The target is a bacterial uroporphyrin-III C-methyltransferase, or possibly one domain of it. The site is largely helical and rich in charged side chains, with loops and strands along its edges. The binder is an antibody Fv. The structures are modelled, and the effect of each replacement is judged by a computed interface score, with nothing measured experimentally.

Target sequence: MFKVQRIYDFKPTEQECAVFVDRLYPRGVTKEKFSRCRWLKEVCPSRELRRFYHENPQQNYPEFVLRYRSELTNAAQRQALAELKRLEKRHSHITLLTAVKDVRHSHIPVLLQALADSE

Starting design: VH: QVQLVESGGGVVRPGRSLRLSCAASGFTFSNYSMNWVRQAPGKGLEWVAYISPGPGNKYYRDSVKGRFTISRDDSKNTLYLQMNSLRTEDTAVYYCARLTLVGDSGDPGDAATYVWGLGTTVTVSS VL: DIVMTQSPLSLSVTPGEPASISCRSSQSLLDYYGDNYLDWYLQKPGHSPQLLIYLASNRASGVPDRFSGSGSGTEYTLKISRVEAEDVGVYYCMQDFDPTYTFGQGTKLEIK

A model of the two together, with the target as the first chain:
Amino acid sequence: MFKVQRIYDFKPTEQECAVFVDRLYPRGVTKEKFSRCRWLKEVCPSRELRRFYHENPQQNYPEFVLRYRSELTNAAQRQALAELKRLEKRHSHITLLTAVKDVRHSHIPVLLQALADSE
Amino acid sequence: QVQLVESGGGVVRPGRSLRLSCAASGFTFSNYSMNWVRQAPGKGLEWVAYISPGPGNKYYRDSVKGRFTISRDDSKNTLYLQMNSLRTEDTAVYYCARLTLVGDSGDPGDAATYVWGLGTTVTVSS
Amino acid sequence: DIVMTQSPLSLSVTPGEPASISCRSSQSLLDYYGDNYLDWYLQKPGHSPQLLIYLASNRASGVPDRFSGSGSGTEYTLKISRVEAEDVGVYYCMQDFDPTYTFGQGTKLEIK
């Protein structure tokens, strides 16, 4: 099972498997706190796609979704999705961490759908 | 005591169906991902299917996809494997397994072990 | 599929002596985070598999400290520092780096 949490609300435990799924290091998060989760940049949208989205988020989100879904079919991204599934098999619950405030209009819903669609 | 007990194995002809059950006890079943793993006579173990907690995700190995369905009933602490269109290659001992390294909020402290059932035998022959 | 090759396939040991079992994979089992996706199991006669070592070097709960695992990438070793009578059975290495678990052929451990 994959669940989503903002990294700023994250209270790490030894038993929890948490993976940070944003491309950029989260502002205001100490090295000590960040060391308590894994970082998987390879599952994130490309820099170009992220830039396109941020130019006009509301207008660009529908195309962002389509293009990010396409990026997730590339070899490096398939390997990163396989890593998340590998972790899920061993941990039962995986917490996907993000710094994004509006999760519903981010890369997170697309990522969750890709994980659900994986064979 | 943590325990997994499989049942529902038998001898069937190719193309028929069987349903395997796995009764779980000694842990909070609803909190754990569960797996079916099989062992053909004289061969290694082979992962078959996975189900996450709740109304969660299901994953299958390619050779059983579309033929087998994993399910769970958390109120009965029972894992199921519905096996349709059985083939001779499906002949194996089928194990129910909890393959979780890290416990959730319900079972702290013993996540560093896997639990396997005793197995149930499925024989598919003409 | 990732092929797992164990050696030796059979091992006869005097009680109290050490034992060593090797496992080789056809490709690296090392992930993005430095974890090696290799487990060791013991299947005692008449029993289901029992986890001994996970992620190459971590002892499972309740496993005695005479069992140790080492290795990385494509080469892995299980060591038993002092074999006891209860250690009899078949030892398997297993990978789950790809979506399908793959086992080695097994190493049968017997007492002389």

Numbering runs sequentially along each chain, and binder residues are marked heavy or light. At the start, both antibody chains gather around the target stretch from E83 to H93, while CDR-L1 also reaches target R38 to E42. Each candidate is made from the best design so far, the incumbent, and compared with it.

## Candidate 1: heavy D104N

With heavy D104N in CDR-H3, predicted affinity rises sharply, and this candidate becomes the incumbent. The aspartate has no stable target contact, whereas the asparagine rests against target E16, hydrogen-bonds to its backbone, and forms a backbone-to-backbone hydrogen bond with target E14. A neutral amide that donates hydrogen bonds probably suits this acidic stretch better than a carboxylate. Elsewhere, light Y32 gains contacts with target Q79 and A80.

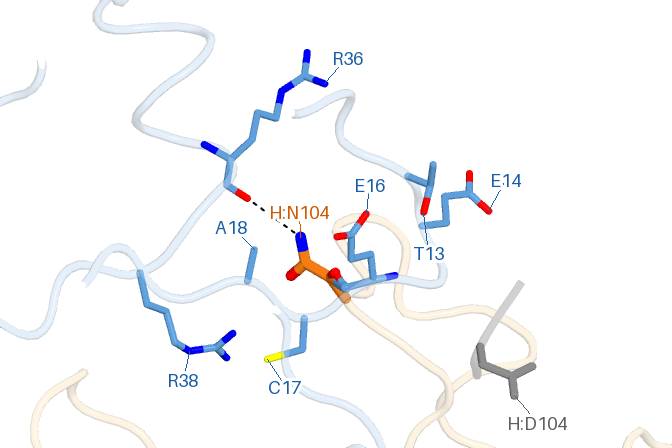
Heavy D104N near target E14 and E16, with the old binder laid onto the new pose, the old side chain gray, the new one orange and target residues blue. Here and below, any dashes link polar atoms that lie close in one sampled model; only those that persist from model to model count as bonds in the text.

## Candidate 2: light Y32R

Light Y32R in CDR-L1 is superior by the score and is carried forward. The tyrosine lies against target L40, E42, Q79, A80 and E83. Arginine gives up target Q79 and A80 but keeps L40 and forms salt bridges with both glutamates, suggesting that charge pairing is worth more here than broad aromatic contact. An unfavorable approach of light D31 to target E83 also disappears.

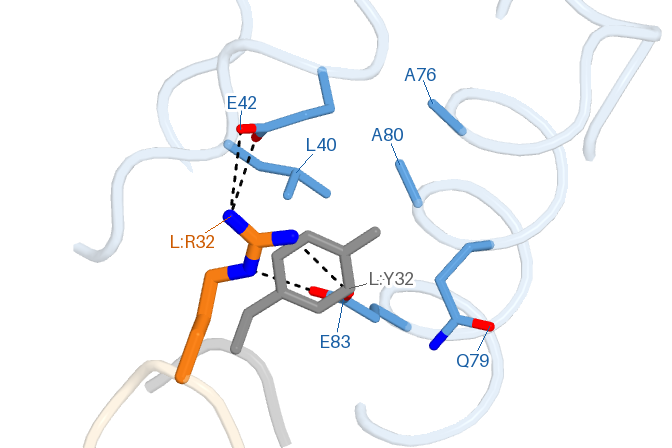
Light Y32R among target L40, E42, Q79, A80 and E83.

## Candidate 3: heavy L101I

Heavy L101I in CDR-H3 leaves predicted affinity about level, so the incumbent stands. Both isomers touch target R90 and form a backbone-to-backbone hydrogen bond with it, which plausibly depends little on where the side chain branches.

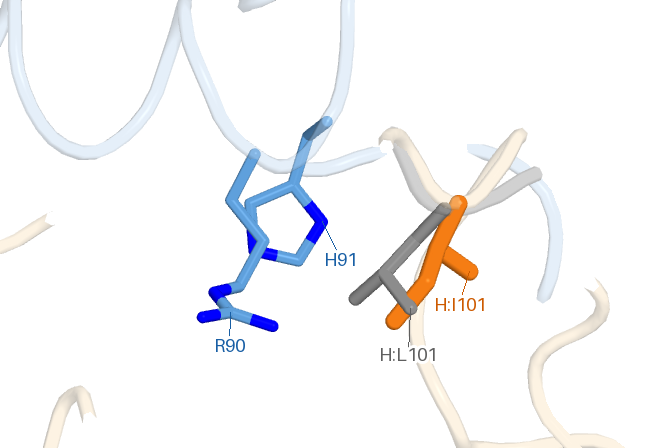
Heavy L101I beside target R90 and H91.

## Candidate 4: heavy Y50Q

The candidate with heavy Y50Q in CDR-H2 is predicted to bind much more weakly and is set aside. Glutamine still meets target K89 and even adds a hydrogen bond to its backbone, but light D98 loses its own bond to that lysine, and other heavy-chain contacts shift. The aromatic ring may support the lysine's long aliphatic stem in a way that a flexible amide cannot.

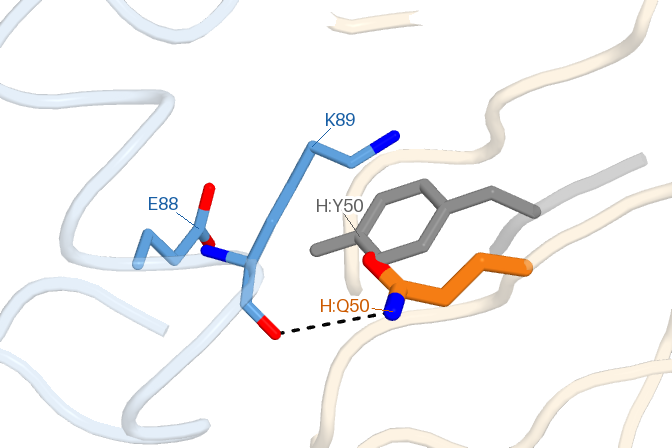
Heavy Y50Q with target E88 and K89.

## Candidate 5: light D39G

Predicted affinity falls steeply with light D39G in CDR-L1, and the aspartate is retained. In the incumbent it forms a salt bridge with target R90. Glycine offers no countercharge and may also loosen the backbone, although the candidate has no reliably modelled complex in which to check either effect.

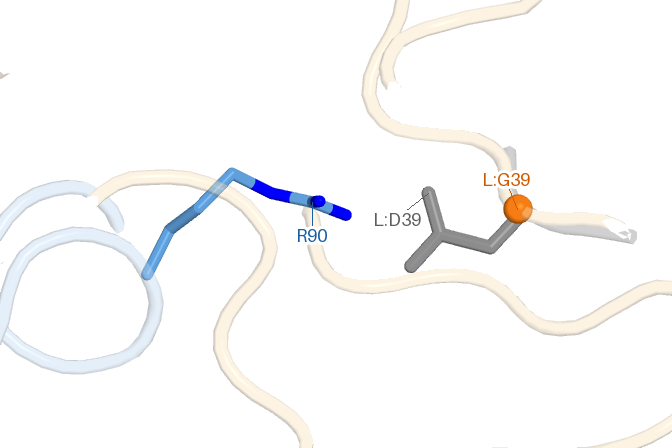
Light D39G near target R90, with the variant laid onto the earlier design's pose.

## Candidate 6: light F97R and light T100A

Together, light F97R and light T100A in CDR-L3 are far inferior by the score, and neither is kept. In the incumbent, light F97 lies against target R86 and makes a backbone hydrogen bond to it, while light T100 only grazes target K89. The candidate's placement is uncertain. Repulsion between two arginines is plausible, but the pair does not separate the replacements.

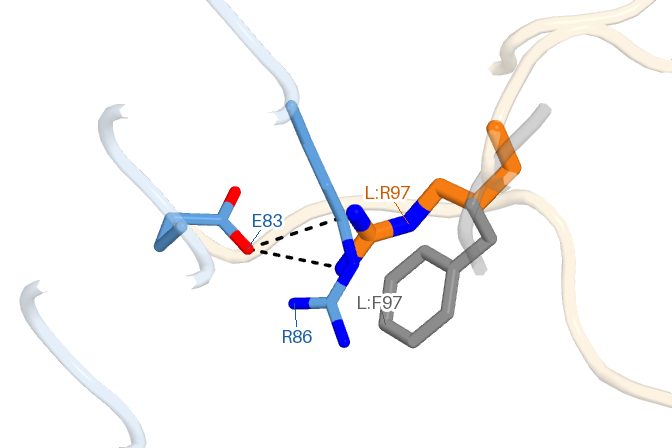
Light F97R with target E83 and R86.

## Candidate 7: light F97Q

Light F97Q alone makes predicted affinity fall sharply, leaving the incumbent in place. Again no dependable binding geometry emerges. Since glutamine is neutral, a large loss at this position does not require charge repulsion, and the likely cause is removal of the ring that lies against target R86.

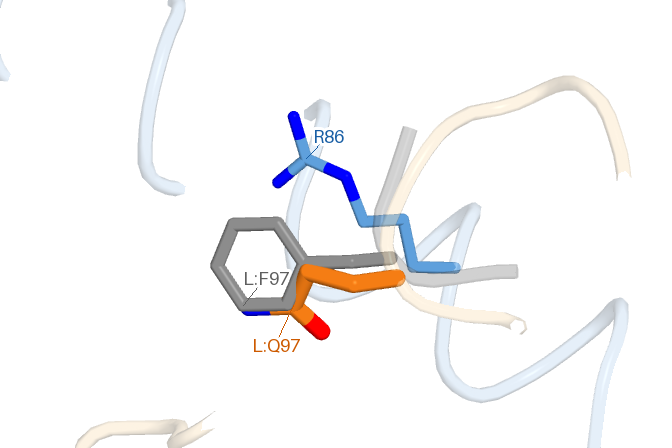
Light F97Q beside target R86.

## Candidate 8: heavy Y50H and light F97W

Combining heavy Y50H with light F97W gives a candidate that is predicted to bind more weakly and is dropped. Histidine still touches target K89, and tryptophan preserves both interactions with target R86, though heavy N57 loses its packing against target K85. Keeping rings at both positions may explain why the loss is milder than with either glutamine, but its source remains unresolved.

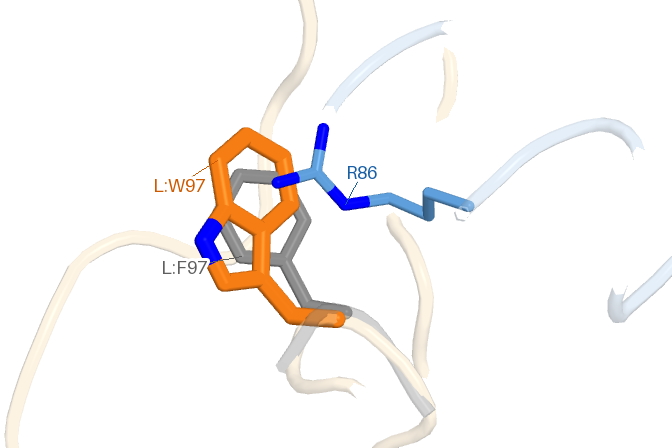
Light F97W beside target R86.

## Candidate 9: heavy S52A and light D39L

Heavy S52A in CDR-H2, paired with light D39L, is far inferior by the score and is not adopted. Heavy S52 only brushes target E88, whereas light D39 supplies a salt bridge to target R90. The candidate cannot be placed with confidence. Loss of that charge would fit the glycine result, although the serine replacement may contribute.

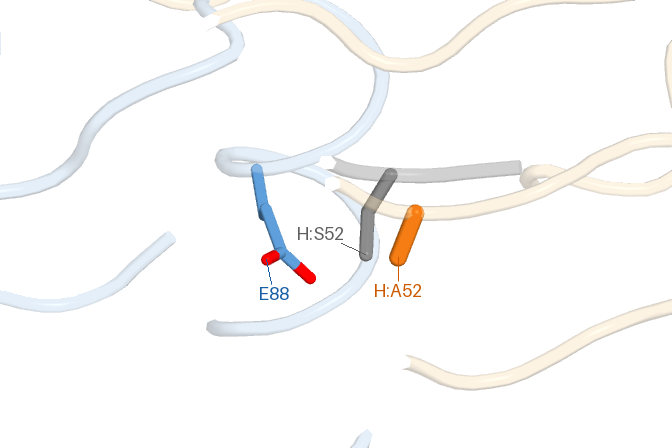
Heavy S52A near target E88, with the variant laid onto the earlier design's pose.

## Candidate 10: light Y33E

With light Y33E in CDR-L1, the Fv is predicted to bind far more weakly, so tyrosine stays. It rests against target R38 and W39 and hydrogen-bonds to the latter's backbone. No trustworthy complex is obtained with glutamate, which presumably sacrifices this packing and brings negative charge toward target E83.

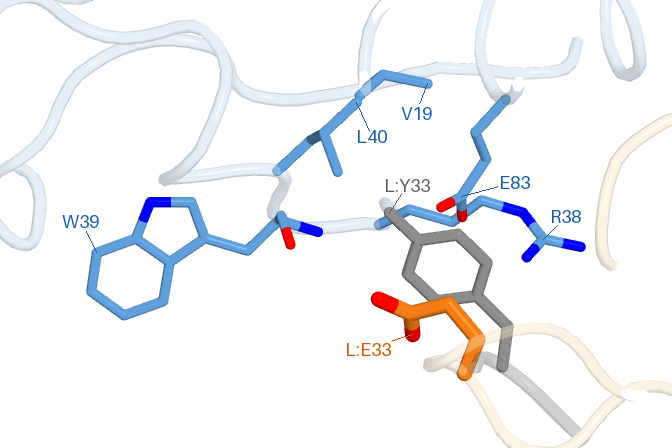
Light Y33E among target R38, W39, L40 and E83.

## Candidate 11: light L38I

Light L38I in CDR-L1 is about equal by the score and does not displace the incumbent. Either side chain has only marginal contact with target R90, consistent with tolerance of a conservative replacement.

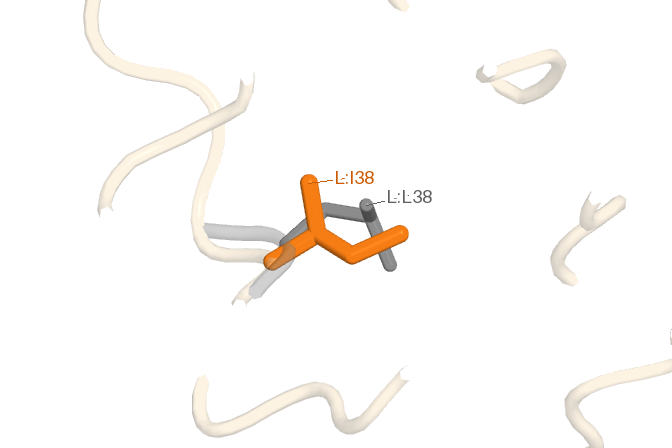
Light L38I, with no target residue close enough to be drawn.

## Candidate 12: heavy P53A and heavy N57T

Predicted affinity rises with heavy P53A and heavy N57T in CDR-H2, and both enter the incumbent. Alanine only skims target M1, S92 and H93, against which proline sits closely. Threonine keeps the packing and hydrogen bond to target K85 but lacks asparagine's bond to target E88. These sparser contacts do not explain the gain, and neither replacement can be credited alone.

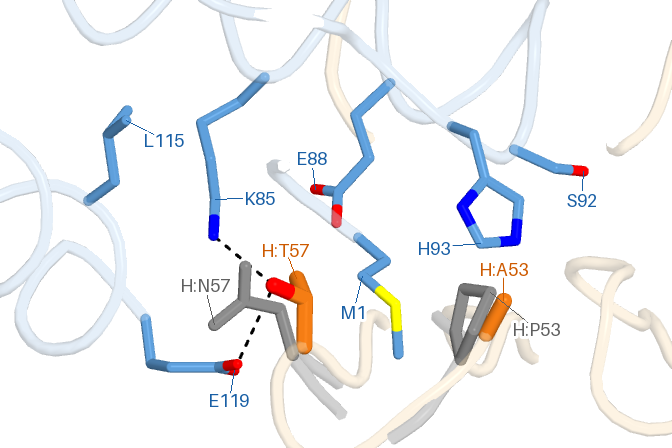
Heavy N57T and heavy P53A with target M1, K85, E88, S92 and H93.

## Candidate 13: heavy P55L

Heavy P55L in CDR-H2 leaves predicted affinity essentially unchanged and is not carried forward. Leucine exchanges a glancing contact with target M1 for packing against target A116. Heavy T100 gains packing against target S92 while heavy T57 loses it against target K85, so the changes may cancel.

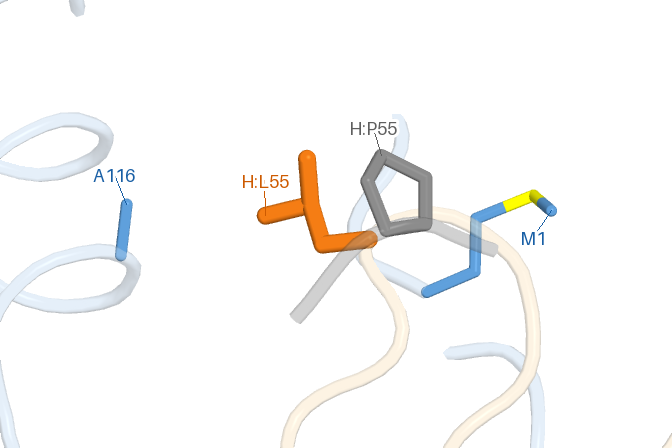
Heavy P55L with target M1 and A116.

## Candidate 14: heavy V102Y

The candidate bearing heavy V102Y in CDR-H3 is predicted to bind about as tightly as the incumbent, which remains. Valine contacts target Q15 and tyrosine contacts target H93 instead, apparently an even trade.

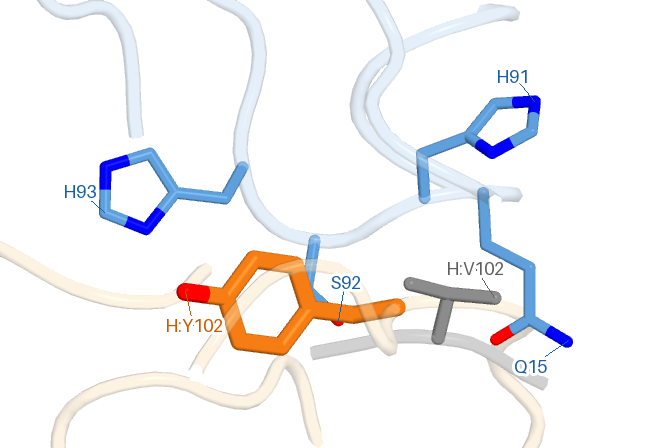
Heavy V102Y near target Q15, H91, S92 and H93.

## Candidate 15: heavy N31H and light D31E

Heavy N31H in CDR-H1 with light D31E in CDR-L1 is inferior by the score, and the pair is discarded. Histidine keeps the backbone hydrogen bond to target H93 and adds packing there. Light D31 scarcely reaches target R86, but the longer glutamate approaches the like charge of target E83, and light R32 loses its salt bridge to that residue. This electrostatic disturbance is the likelier cause, though it is not tested alone.

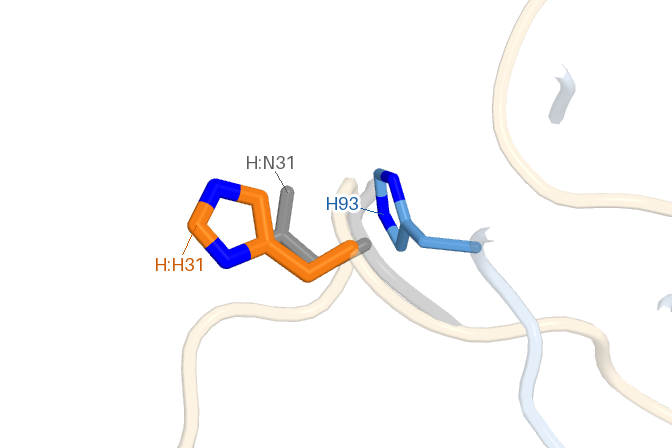
Heavy N31H beside target H93.

## Candidate 16: heavy S33L and heavy T57N

When heavy S33L in CDR-H1 accompanies the reversion heavy T57N, predicted affinity falls and the incumbent holds. Leucine retains the backbone hydrogen bond to target S92 and adds packing against target E88, K89 and S92. Asparagine leaves target K85 to bond with the backbone of target L115. Meanwhile, target K89 loses its packing with heavy Y59 and its hydrogen bond with light P99. The bulkier leucine may disturb the lysine's surroundings, but either replacement could be responsible.

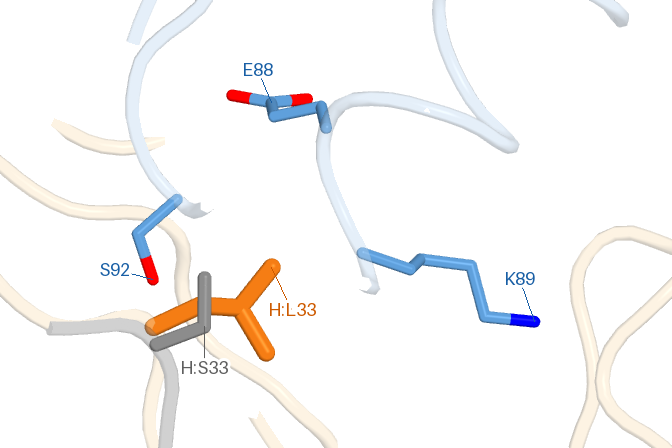
Heavy S33L with target E88, K89 and S92.

## The resulting design

The best design overall is candidate 12, which carries heavy P53A, heavy N57T, heavy D104N and light Y32R. It is predicted to bind much more tightly than the start, and its interface is modelled with confidence.

Final design: VH: QVQLVESGGGVVRPGRSLRLSCAASGFTFSNYSMNWVRQAPGKGLEWVAYISAGPGTKYYRDSVKGRFTISRDDSKNTLYLQMNSLRTEDTAVYYCARLTLVGNSGDPGDAATYVWGLGTTVTVSS VL: DIVMTQSPLSLSVTPGEPASISCRSSQSLLDRYGDNYLDWYLQKPGHSPQLLIYLASNRASGVPDRFSGSGSGTEYTLKISRVEAEDVGVYYCMQDFDPTYTFGQGTKLEIK

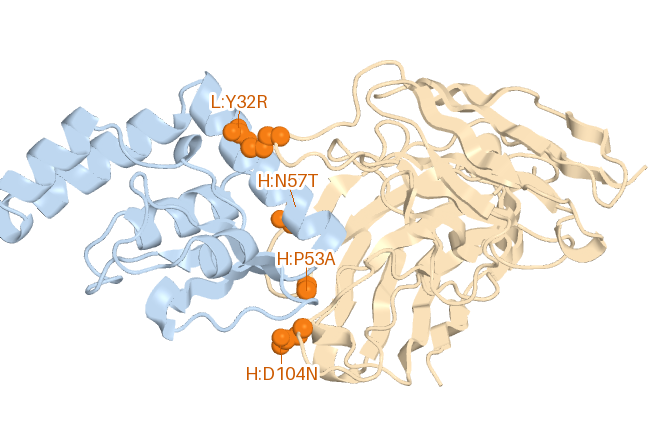
The whole final complex, with the target pale blue, the binder pale orange and the side chains that differ from the start as orange spheres.

The predictions favor a binder that meets this target's basic residues with aromatic rings and countercharges. The preferred rings are heavy Y50 against target K89, light F97 against target R86, and light Y33 against target R38. Light D39 supplies a carboxylate for target R90, alongside light D96, which is not varied here. Near the target's acidic patches, the predictions favor arginine at light 32, bridging target E42 and E83, and a neutral amide at heavy 104, beside target E14 and E16. Alanine at heavy 53 and threonine at heavy 57 are favored as a pair, while heavy 55, 101 and 102 and light 38 tolerate the replacements tried without benefit.

The changes to avoid are exchanging those three rings for flexible polar or charged side chains and removing the carboxylate at light 39. Less certainly, the predictions also disfavor extending negative charge toward target E83 or adding bulk at heavy 33.